Side-chain substitutions in a nanobody designed against CyaY

The target is the iron donor protein CyaY from Betaproteobacteria: MMVRRFHDGGSMTETEYLEKIESAFAWIEAQVDGWNQSYDMVIETGRHGPVLETEFESGQKIITNAQAPTQQLWMASQYGAHHFVLTTEGWLDTRGAGLFEQVFASHASRLASVDCAPKGRTEDF

The starting nanobody, numbered sequentially rather than by an antibody scheme, is: DVQLVESGGGLVQPGGSLRLSCAASESSFGDEFMAWYRQGPGEQRELVAVIIGDGTRQYADSVKGRFTISRDNAKNMVYLLMSNLRPEDTAVYYCNRGDDGPWGQGTQVTVSS

This is the structural model for those sequences.
Amino acid sequence: MMVRRFHDGGSMTETEYLEKIESAFAWIEAQVDGWNQSYDMVIETGRHGPVLETEFESGQKIITNAQAPTQQLWMASQYGAHHFVLTTEGWLDTRGAGLFEQVFASHASRLASVDCAPKGRTEDF
Amino acid sequence: DVQLVESGGGLVQPGGSLRLSCAASESSFGDEFMAWYRQGPGEQRELVAVIIGDGTRQYADSVKGRFTISRDNAKNMVYLLMSNLRPEDTAVYYCNRGDDGPWGQGTQVTVSS
Repeated sequence: MMVRRFHDGGSMTETEYLEKIESAFAWIEAQVDGWNQSYDMVIETGRHGPVLETEFESGQKIITNAQAPTQQLWMASQYGAHHFVLTTEGWLDTRGAGLFEQVFASHASRLASVDCAPKGRTEDF
Repeated sequence: DVQLVESGGGLVQPGGSLRLSCAASESSFGDEFMAWYRQGPGEQRELVAVIIGDGTRQYADSVKGRFTISRDNAKNMVYLLMSNLRPEDTAVYYCNRGDDGPWGQGTQVTVSS
């Protein structure tokens, strides 16, 4: 399977970007379903335009936001905020925190107080 | 690069109010994810409030119902309206686009106790 690459000149088409965002949102929803089953929890996801909110039982949330003008994926919770750029390795944090899947799962684990291990990659969805 | 300058801090009594301002140097400011953070003495910096390009707002539990984040795109400003202030709100407050880029000097809020 070919790894998706950036176009020359540093941008994706709008269609490609939106497909990558949909894949990231679908990946989150799948993780949440799996974590809810594994730990008998009620984590809720909700989409509102370019935003997916993931609400934990405490009422605290991870906000995930599509940023089309910069073709980035953004994430925030009480534990910090991150901007991701798409590379051949996946969505990488612009400040070196790693892949989106790992950072999201790390915040989720803290919010849920259990090990919310990530499964699969956004690009598989 | 966008330069962000915080202002509006000061000394207030418990129960008082302040409005913090975050000024940006560029006109694209209003489409951006913007956040307020604070750092109390000897503490790690914590997220206080977030505003996203579609107007969605989120707050730390400790400030829900007391703080309001807002923006004025015409002025390239983001605000944090703080009400019913408590001694534990004492901190240096920073605005940022998440953790990306350099932090400003911040603005000190001191709630007298």

Nothing here has been tested in an assay, and all structures and effects on binding are a model's predictions.

Design 1. Does E32N+G98P+G101Y compromise binding relative to the starting nanobody? Prediction: Yes, it does. Originally, E32 in CDR1 rests against target W74, while in CDR3, G98 grazes target A81 and H83 and the G101 backbone hydrogen-bonds to target R95. The variant cannot be placed reliably on the target. Replacing flexible glycines may distort CDR3, but no substitution is tested alone. The starting nanobody remains the current lead.

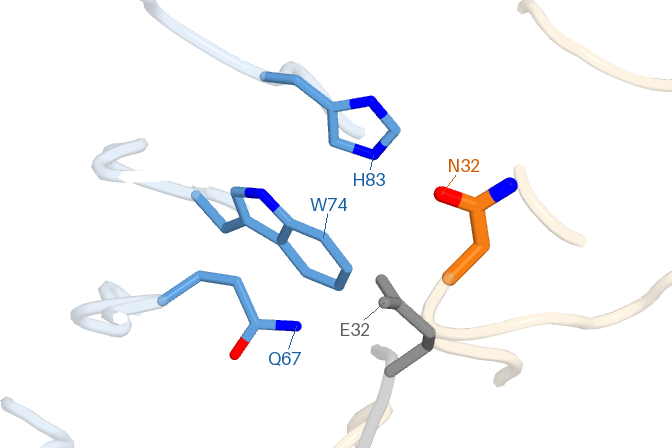
E32N is shown near target Q67, W74 and H83, with the old side chain gray, the new one orange and target residues blue. In every panel, a dashed line is a polar contact in that particular model; the discussion ignores those that don't recur across predictions.

Design 2. Could R57T cost the binder some of its grip on the target? Prediction: No, the grip stays about as before. Neither arginine nor threonine at this CDR2 position makes a lasting target contact, which probably explains why losing a positive charge matters so little. The substitution is not kept.

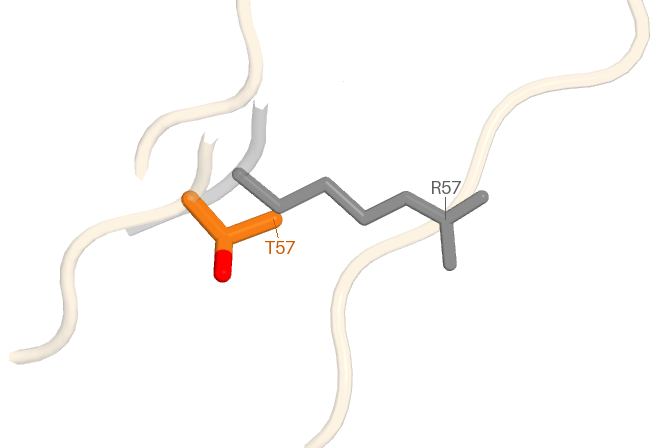
R57T is shown with no target residue close enough to be drawn.

Design 3. Does F33I+I52P+Y59E weaken or strengthen binding? Prediction: It weakens it. In the current lead, F33 in CDR1 lies against target W74, A76 and A81, and I52 in CDR2 against target V51 and N65. The binder's Y59 has no stable contact. The variant has no dependable docking position. Reshaping both hydrophobic side chains could be responsible, as could proline's constraint on the backbone. The current lead stays.

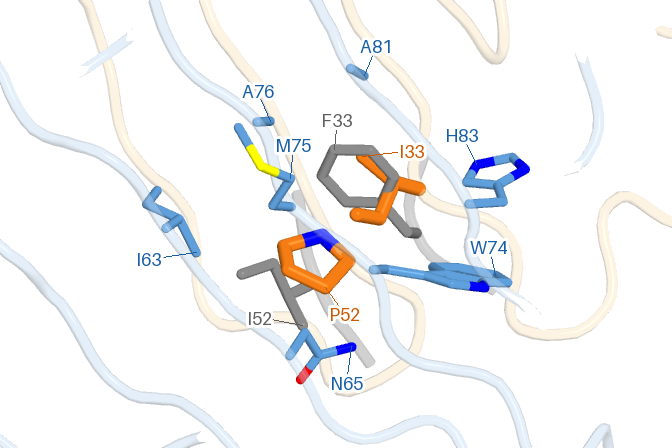
F33I and I52P are shown with target residues including I63, N65, W74 and A76.

Design 4. Where does F33L+T56Y+Y59S stand against the current lead in binding the target? Prediction: Behind it. Of the replaced residues, only F33 has steady contacts, on the target's nonpolar patch around W74. The model cannot settle on a bound arrangement, so it is unclear whether the leucine or the CDR2 substitutions cause the decline. None is kept.

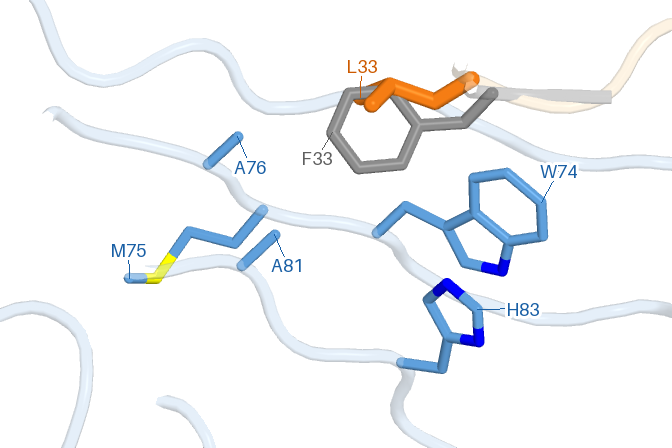
F33L is shown beside target W74, M75, A76, A81 and H83.

Design 5. Does F33M+D99Q+D100Q compromise binding relative to the current lead? Prediction: Yes, binding suffers. Besides exchanging the ring at binder position 33 for a flexible chain, this design neutralizes neighboring CDR3 aspartates. D99 pairs backbone to backbone with target A81, and D100 hydrogen-bonds to target H83. The variant's placement is uncertain, and the loss cannot be assigned to any one substitution. The set is dropped.

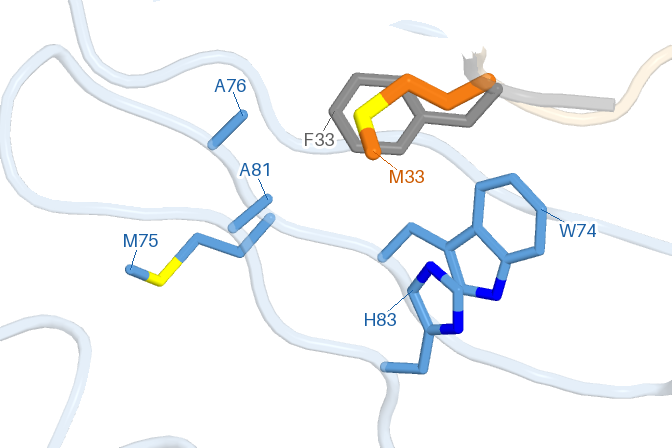
F33M is shown near target W74, A76 and A81, with the variant laid onto the earlier design's pose.

Design 6. Could D100F loosen the binder's hold? Prediction: Yes, the hold loosens. The binder's D100 hydrogen-bonds to target H83, which a phenylalanine side chain cannot do, and no trustworthy complex emerges. The starting interface may depend on that bond, or may have no suitable place for the ring. D100 stays.

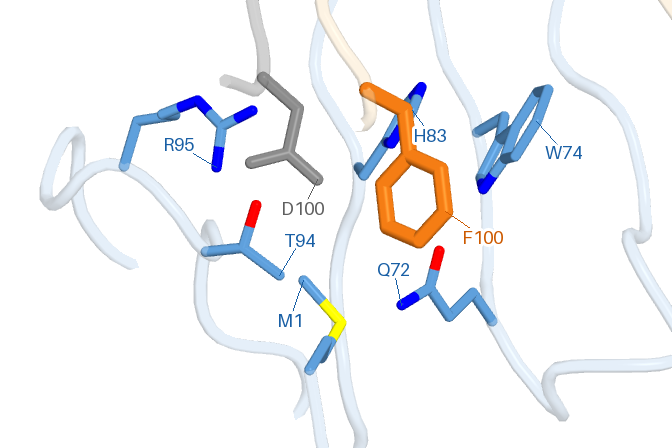
D100F is shown among target residues including W74, H83, T94 and R95.

Design 7. Does E32D+F33M+D54R weaken or strengthen binding? Prediction: It weakens it. E32D and F33M alter the CDR1 residues that meet target W74. D54R reverses a charge in CDR2, where the aspartate only brushes target P50 and V51. Without a reliable bound structure, the contacts cannot show which substitution matters. The current lead is unchanged.

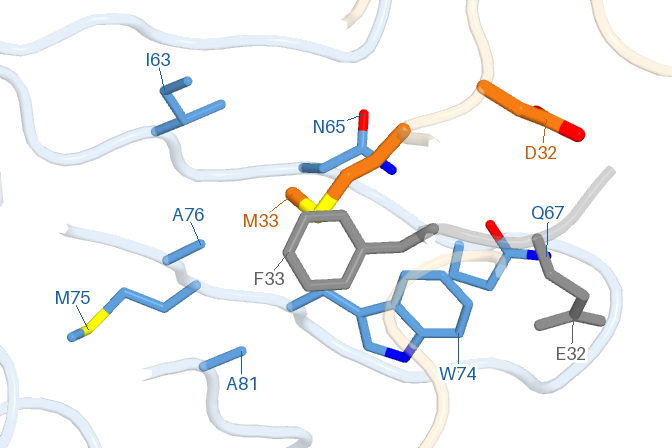
F33M and E32D are shown with target residues including N65, Q67, W74 and A76.

Design 8. How does E32K compare with the current lead in binding? Prediction: It falls behind. The binder's E32 leans on target W74, and with lysine there the docking becomes uncertain. Since this substitution stands alone, a long, positively charged side chain seems ill suited to the spot, though the contacts do not say why. It is not kept.

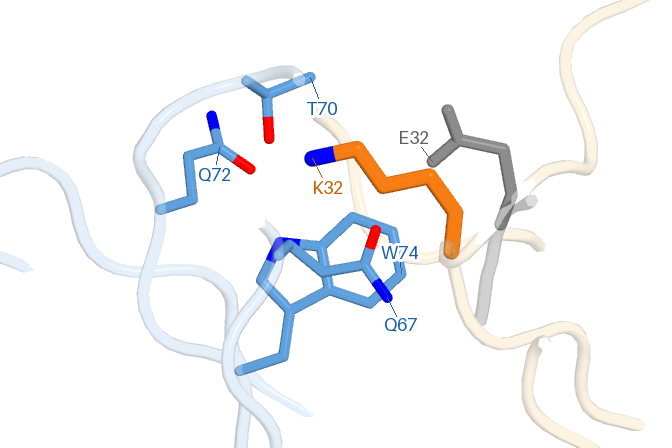
E32K is shown near target Q67, T70, Q72 and W74, with the variant laid onto the earlier design's pose.

Design 9. Does F33M+R57T+G98A compromise binding relative to the current lead? Prediction: No, it is an improvement. The binder shifts on the target. M33 meets target N65 and W74, whereas F33 covered W74, A76 and A81. A98 makes a backbone hydrogen bond to target H83, which glycine only grazed, and T57 comes just within reach of target I63.

Elsewhere, binder L47 gains contact with target G80 and binder T56 with target I63. Binder Q58 hydrogen-bonds to target Q60, while E32 slips off target W74. Alanine may steady CDR3 as methionine adapts to the shifted position. However, R57T alone makes little difference and F33M also appears in designs 5 and 7, so the credit stays with the combination. It becomes the current lead.

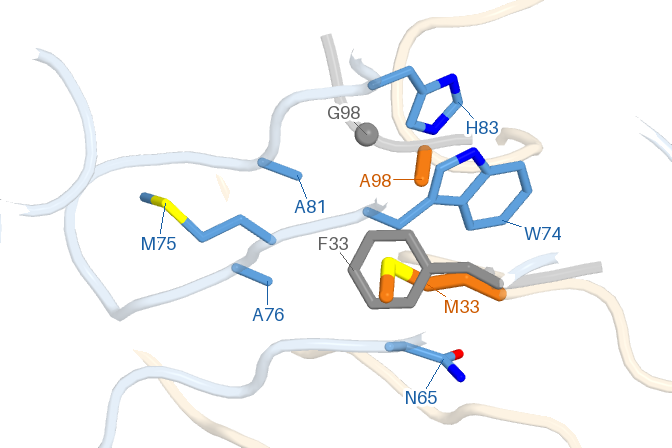
F33M and G98A are shown with target residues including N65, W74, A81 and H83.

Design 10. Could E32D+I52V+Q58N cost the binder some of its grip? Prediction: No, the grip tightens greatly. Each side chain becomes one carbon smaller. D32 hydrogen-bonds to target Q67, which E32 scarcely reached, and restores contact with target W74. V52 sits against target I63, whereas I52 met target V51. In CDR2, N58 retains the hydrogen bond to the target's K61 backbone and contact with K61 and I63, but gives up target Q60 and S77.

The binder also gains contacts from M33 to target A76 and from D61 to target Q60, plus a backbone hydrogen bond from R97 to target H83. Shorter side chains may let the surfaces seat more closely, although their separate contributions are unknown. All three are carried into the new current lead.

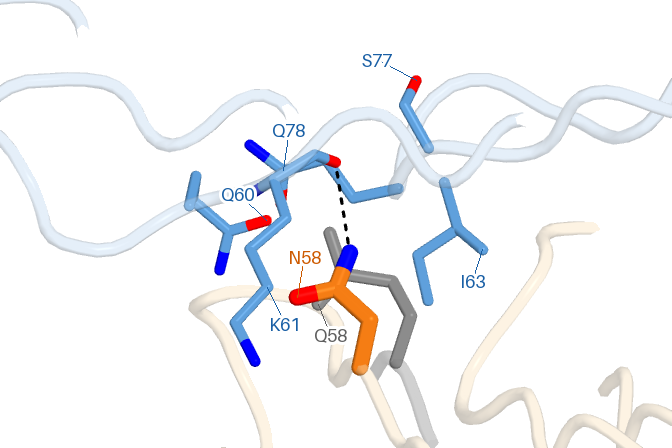
Q58N is shown beside target Q60, K61, I63, S77 and Q78.

Design 11. Does N58D weaken or strengthen binding? Prediction: It weakens it severely. The binder's N58 hydrogen-bonds to the backbone of target K61 and nestles against K61 and I63. Aspartate has nearly the same shape, yet the variant has no reliable placement. A likely reason is that it cannot donate a hydrogen bond to a backbone carbonyl and brings a charge against nonpolar I63. N58 stays.

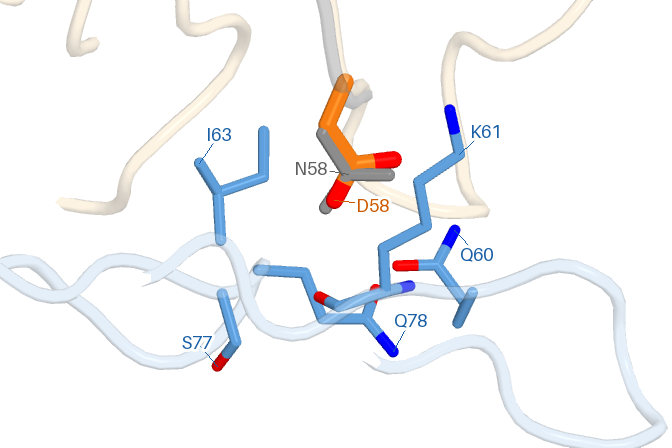
N58D is shown near target Q60, K61 and I63, with the variant laid onto the earlier design's pose.

Design 12. Where does M33I+T57R+N58L stand against the current lead? Prediction: Behind it in binding. I33 keeps target N65 and W74 but loses A76. L58 touches target K61, I63 and S77 without asparagine's hydrogen bond. R57 bonds through its backbone to target K61, which T57 only skimmed. Binder D99 gains a salt bridge to target R95, while binder D61 loses a hydrogen bond to target Q78. The gains apparently fail to offset the losses, though no substitution is isolated. The current lead holds.

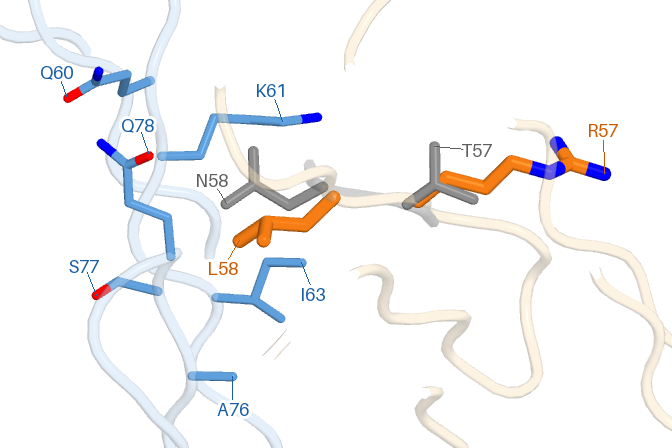
N58L and T57R are shown with target residues including K61, I63 and S77.

Design 13. Does R97G compromise binding relative to the current lead? Prediction: Yes, and by a wide margin. R97 in CDR3 lies against target W74. Glycine preserves the backbone hydrogen bond to target H83 but has no side chain to cover the ring. Binder A98 also loses its contacts with target W74 and H83, and binder D61 its bond to target Q78, although D100 gains contact with target R95. Arginine probably both covers the tryptophan and supports the loop. It is retained.

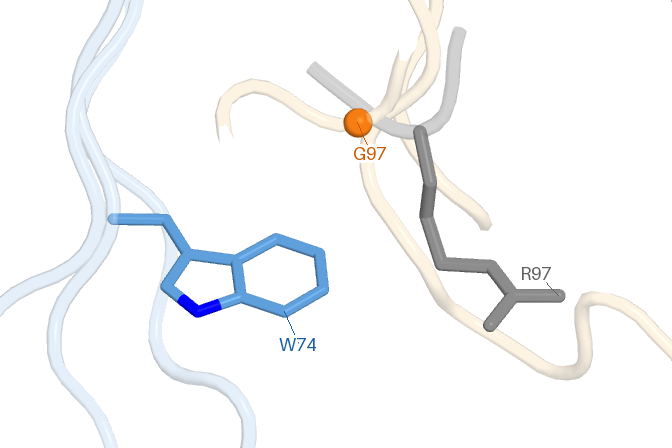
R97G is shown beside target W74.

Design 14. Could M33Y loosen the binder's hold? Prediction: Yes, it loosens sharply. The binder's M33 fits against target N65, W74 and A76, and with tyrosine the model finds no convincing complex. Phenylalanine occupies this position in the starting nanobody, so rings are not excluded outright. The shifted interface may simply lack room for a rigid ring bearing a hydroxyl. M33 stays.

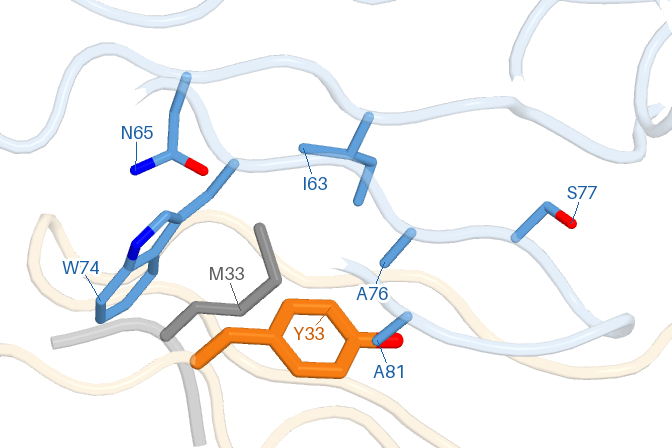
M33Y is shown among target residues including I63, N65, W74 and A76.

Design 15. Does D100W weaken or strengthen binding? Prediction: Neither; it is about steady. D100 touches target H83 and forms a salt bridge with target R95. Tryptophan instead spreads over target Q72, W74 and H83, and binder D99 takes up the salt bridge. Binder D32 loses target W74, and R97 loses its bond to target H83. These exchanges seem to cancel. Given design 6, tolerance of a ring here may depend on the ring or the surrounding interface. D100 is retained.

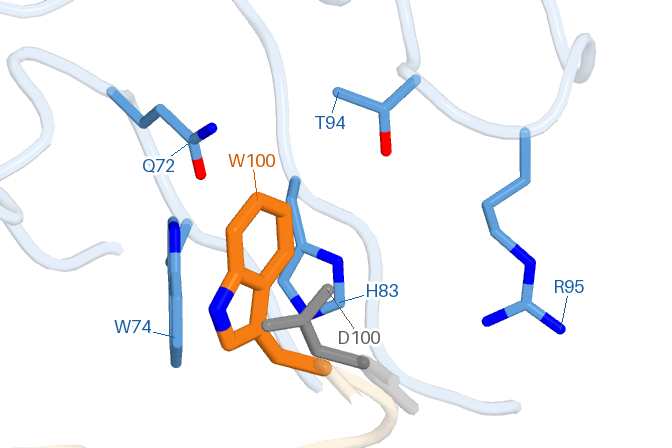
D100W is shown with target Q72, W74, H83, T94 and R95.

Design 16. How does D31Q+D32S+G101A compare with the current lead in binding? Prediction: It is about level. In CDR1, Q31 reaches target P69, whereas D31 only brushed target N65 and Q67. S32 lacks aspartate's hydrogen bond to target Q67 and hardly meets W74. A101, like glycine, just skims target R95, and binder T56 loses target I63. The new contact may compensate, or the D32 bond may be dispensable. The current lead stays.

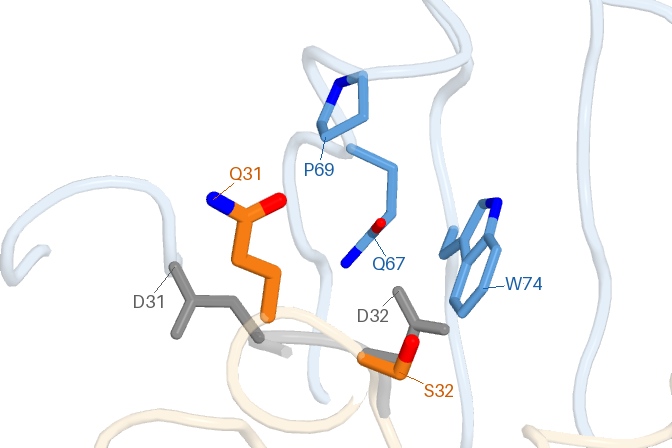
D31Q and D32S are shown near target Q67, P69 and W74.

Design 17. Does A98Q compromise binding relative to the current lead? Prediction: Yes, substantially. Glutamine keeps the backbone hydrogen bond to target H83 but loses alanine's contact with target W74. Binder D32 also leaves W74, M33 leaves target A76, and R97 loses its bond to H83, although D99 gains a salt bridge to target R95. The longer side chain probably crowds a tight spot and displaces its neighbors. A98 stays.

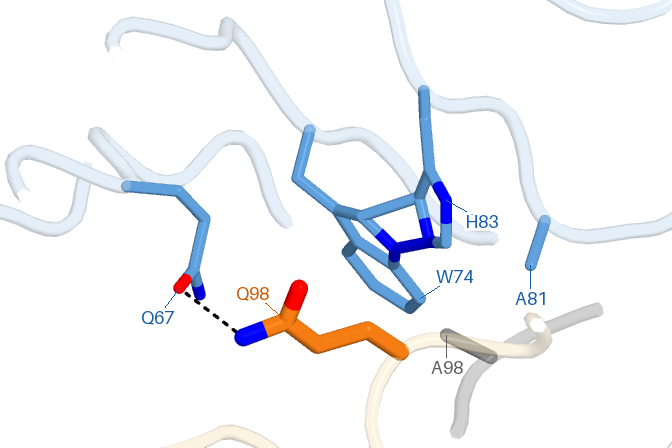
A98Q is shown beside target Q67, W74, A81 and H83.

Design 18. Could D99L cost the binder some of its grip? Prediction: Yes, a great deal of it. Leucine preserves the backbone hydrogen bond to target R95 and adds contact with target A81, while binder V50 gains contact with target A76. These contacts do not explain the decline. One possibility is that a hydrophobic side chain suits the polar surroundings of R95 poorly. The substitution is dropped.

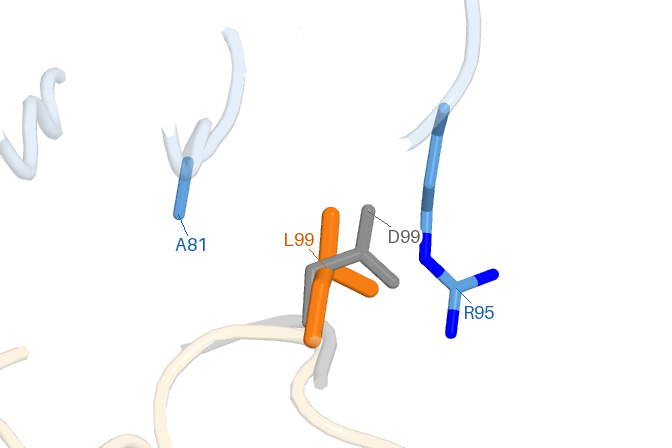
D99L is shown near target A81 and R95.

Design 19. Does D99Q weaken or strengthen binding? Prediction: It strengthens it greatly. D99 holds target R95 through a backbone hydrogen bond, whereas Q99 hydrogen-bonds to target H83 and T94 and lies against H83 and R95. Binder D100 now bonds through its backbone to R95, and framework L47 gains contact with target Q78. Binder T56, A98 and D100 lose contact with target I63, W74 and H83, respectively.

Glutamine's extra reach and its ability to both donate and accept hydrogen bonds plausibly explain the gain. The same substitution accompanies a predicted loss in design 5, with other partners on the starting sequence, so context appears to matter. Here it is kept.

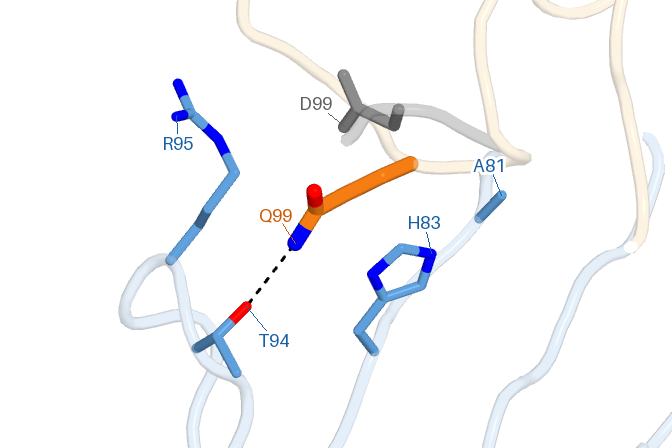
D99Q is shown with target A81, H83, T94 and R95.

The best design overall is design 19, which carries E32D+F33M+I52V+R57T+Q58N+G98A+D99Q. It has a confidently modelled interface and is predicted to bind far better than the starting nanobody.

Its sequence is: DVQLVESGGGLVQPGGSLRLSCAASESSFGDDMMAWYRQGPGEQRELVAVIVGDGTTNYADSVKGRFTISRDNAKNMVYLLMSNLRPEDTAVYYCNRAQDGPWGQGTQVTVSS

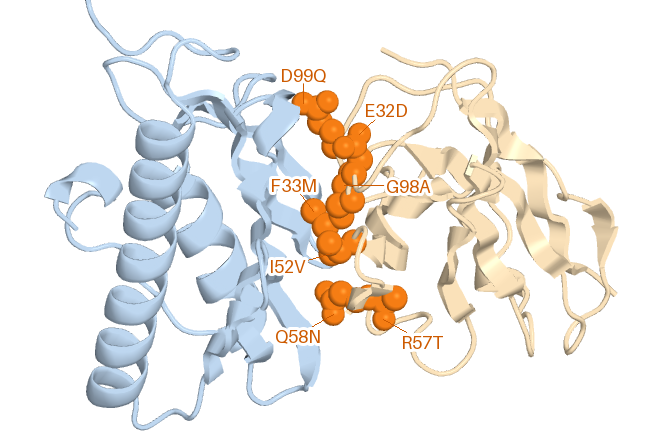
The final complex is shown with the target pale blue, the binder pale orange and side chains that differ from the start as orange spheres.

The predictions favor a binder that fits closely around W74 on the target's strands and is secured by hydrogen bonds on either side. Flexible, nonpolar M33 covers target I63, W74 and A76, while D32 and the long R97 side chain also meet W74. In CDR3, a small residue at 98 accompanies backbone bonds to target H83, glutamine at 99 reaches target H83 and T94, and the D100 backbone engages target A81 and R95. In CDR2, a short, neutral amide at 58 bonds to the target's K61 backbone. Further support comes from binder D54 and T56 at target H48, Y59 and D61 at target Q60, and L47 and D61 at target Q78.

Binder positions 31, 32, 57, 100 and 101 tolerate some changes, depending on context. The predictions disfavor lysine at 32 and phenylalanine at 100 in the starting interface. In the shifted interface, they most strongly disfavor tyrosine at 33, a negative charge at 58, removing the side chain at 97, enlarging 98 to glutamine and placing hydrophobic leucine at 99.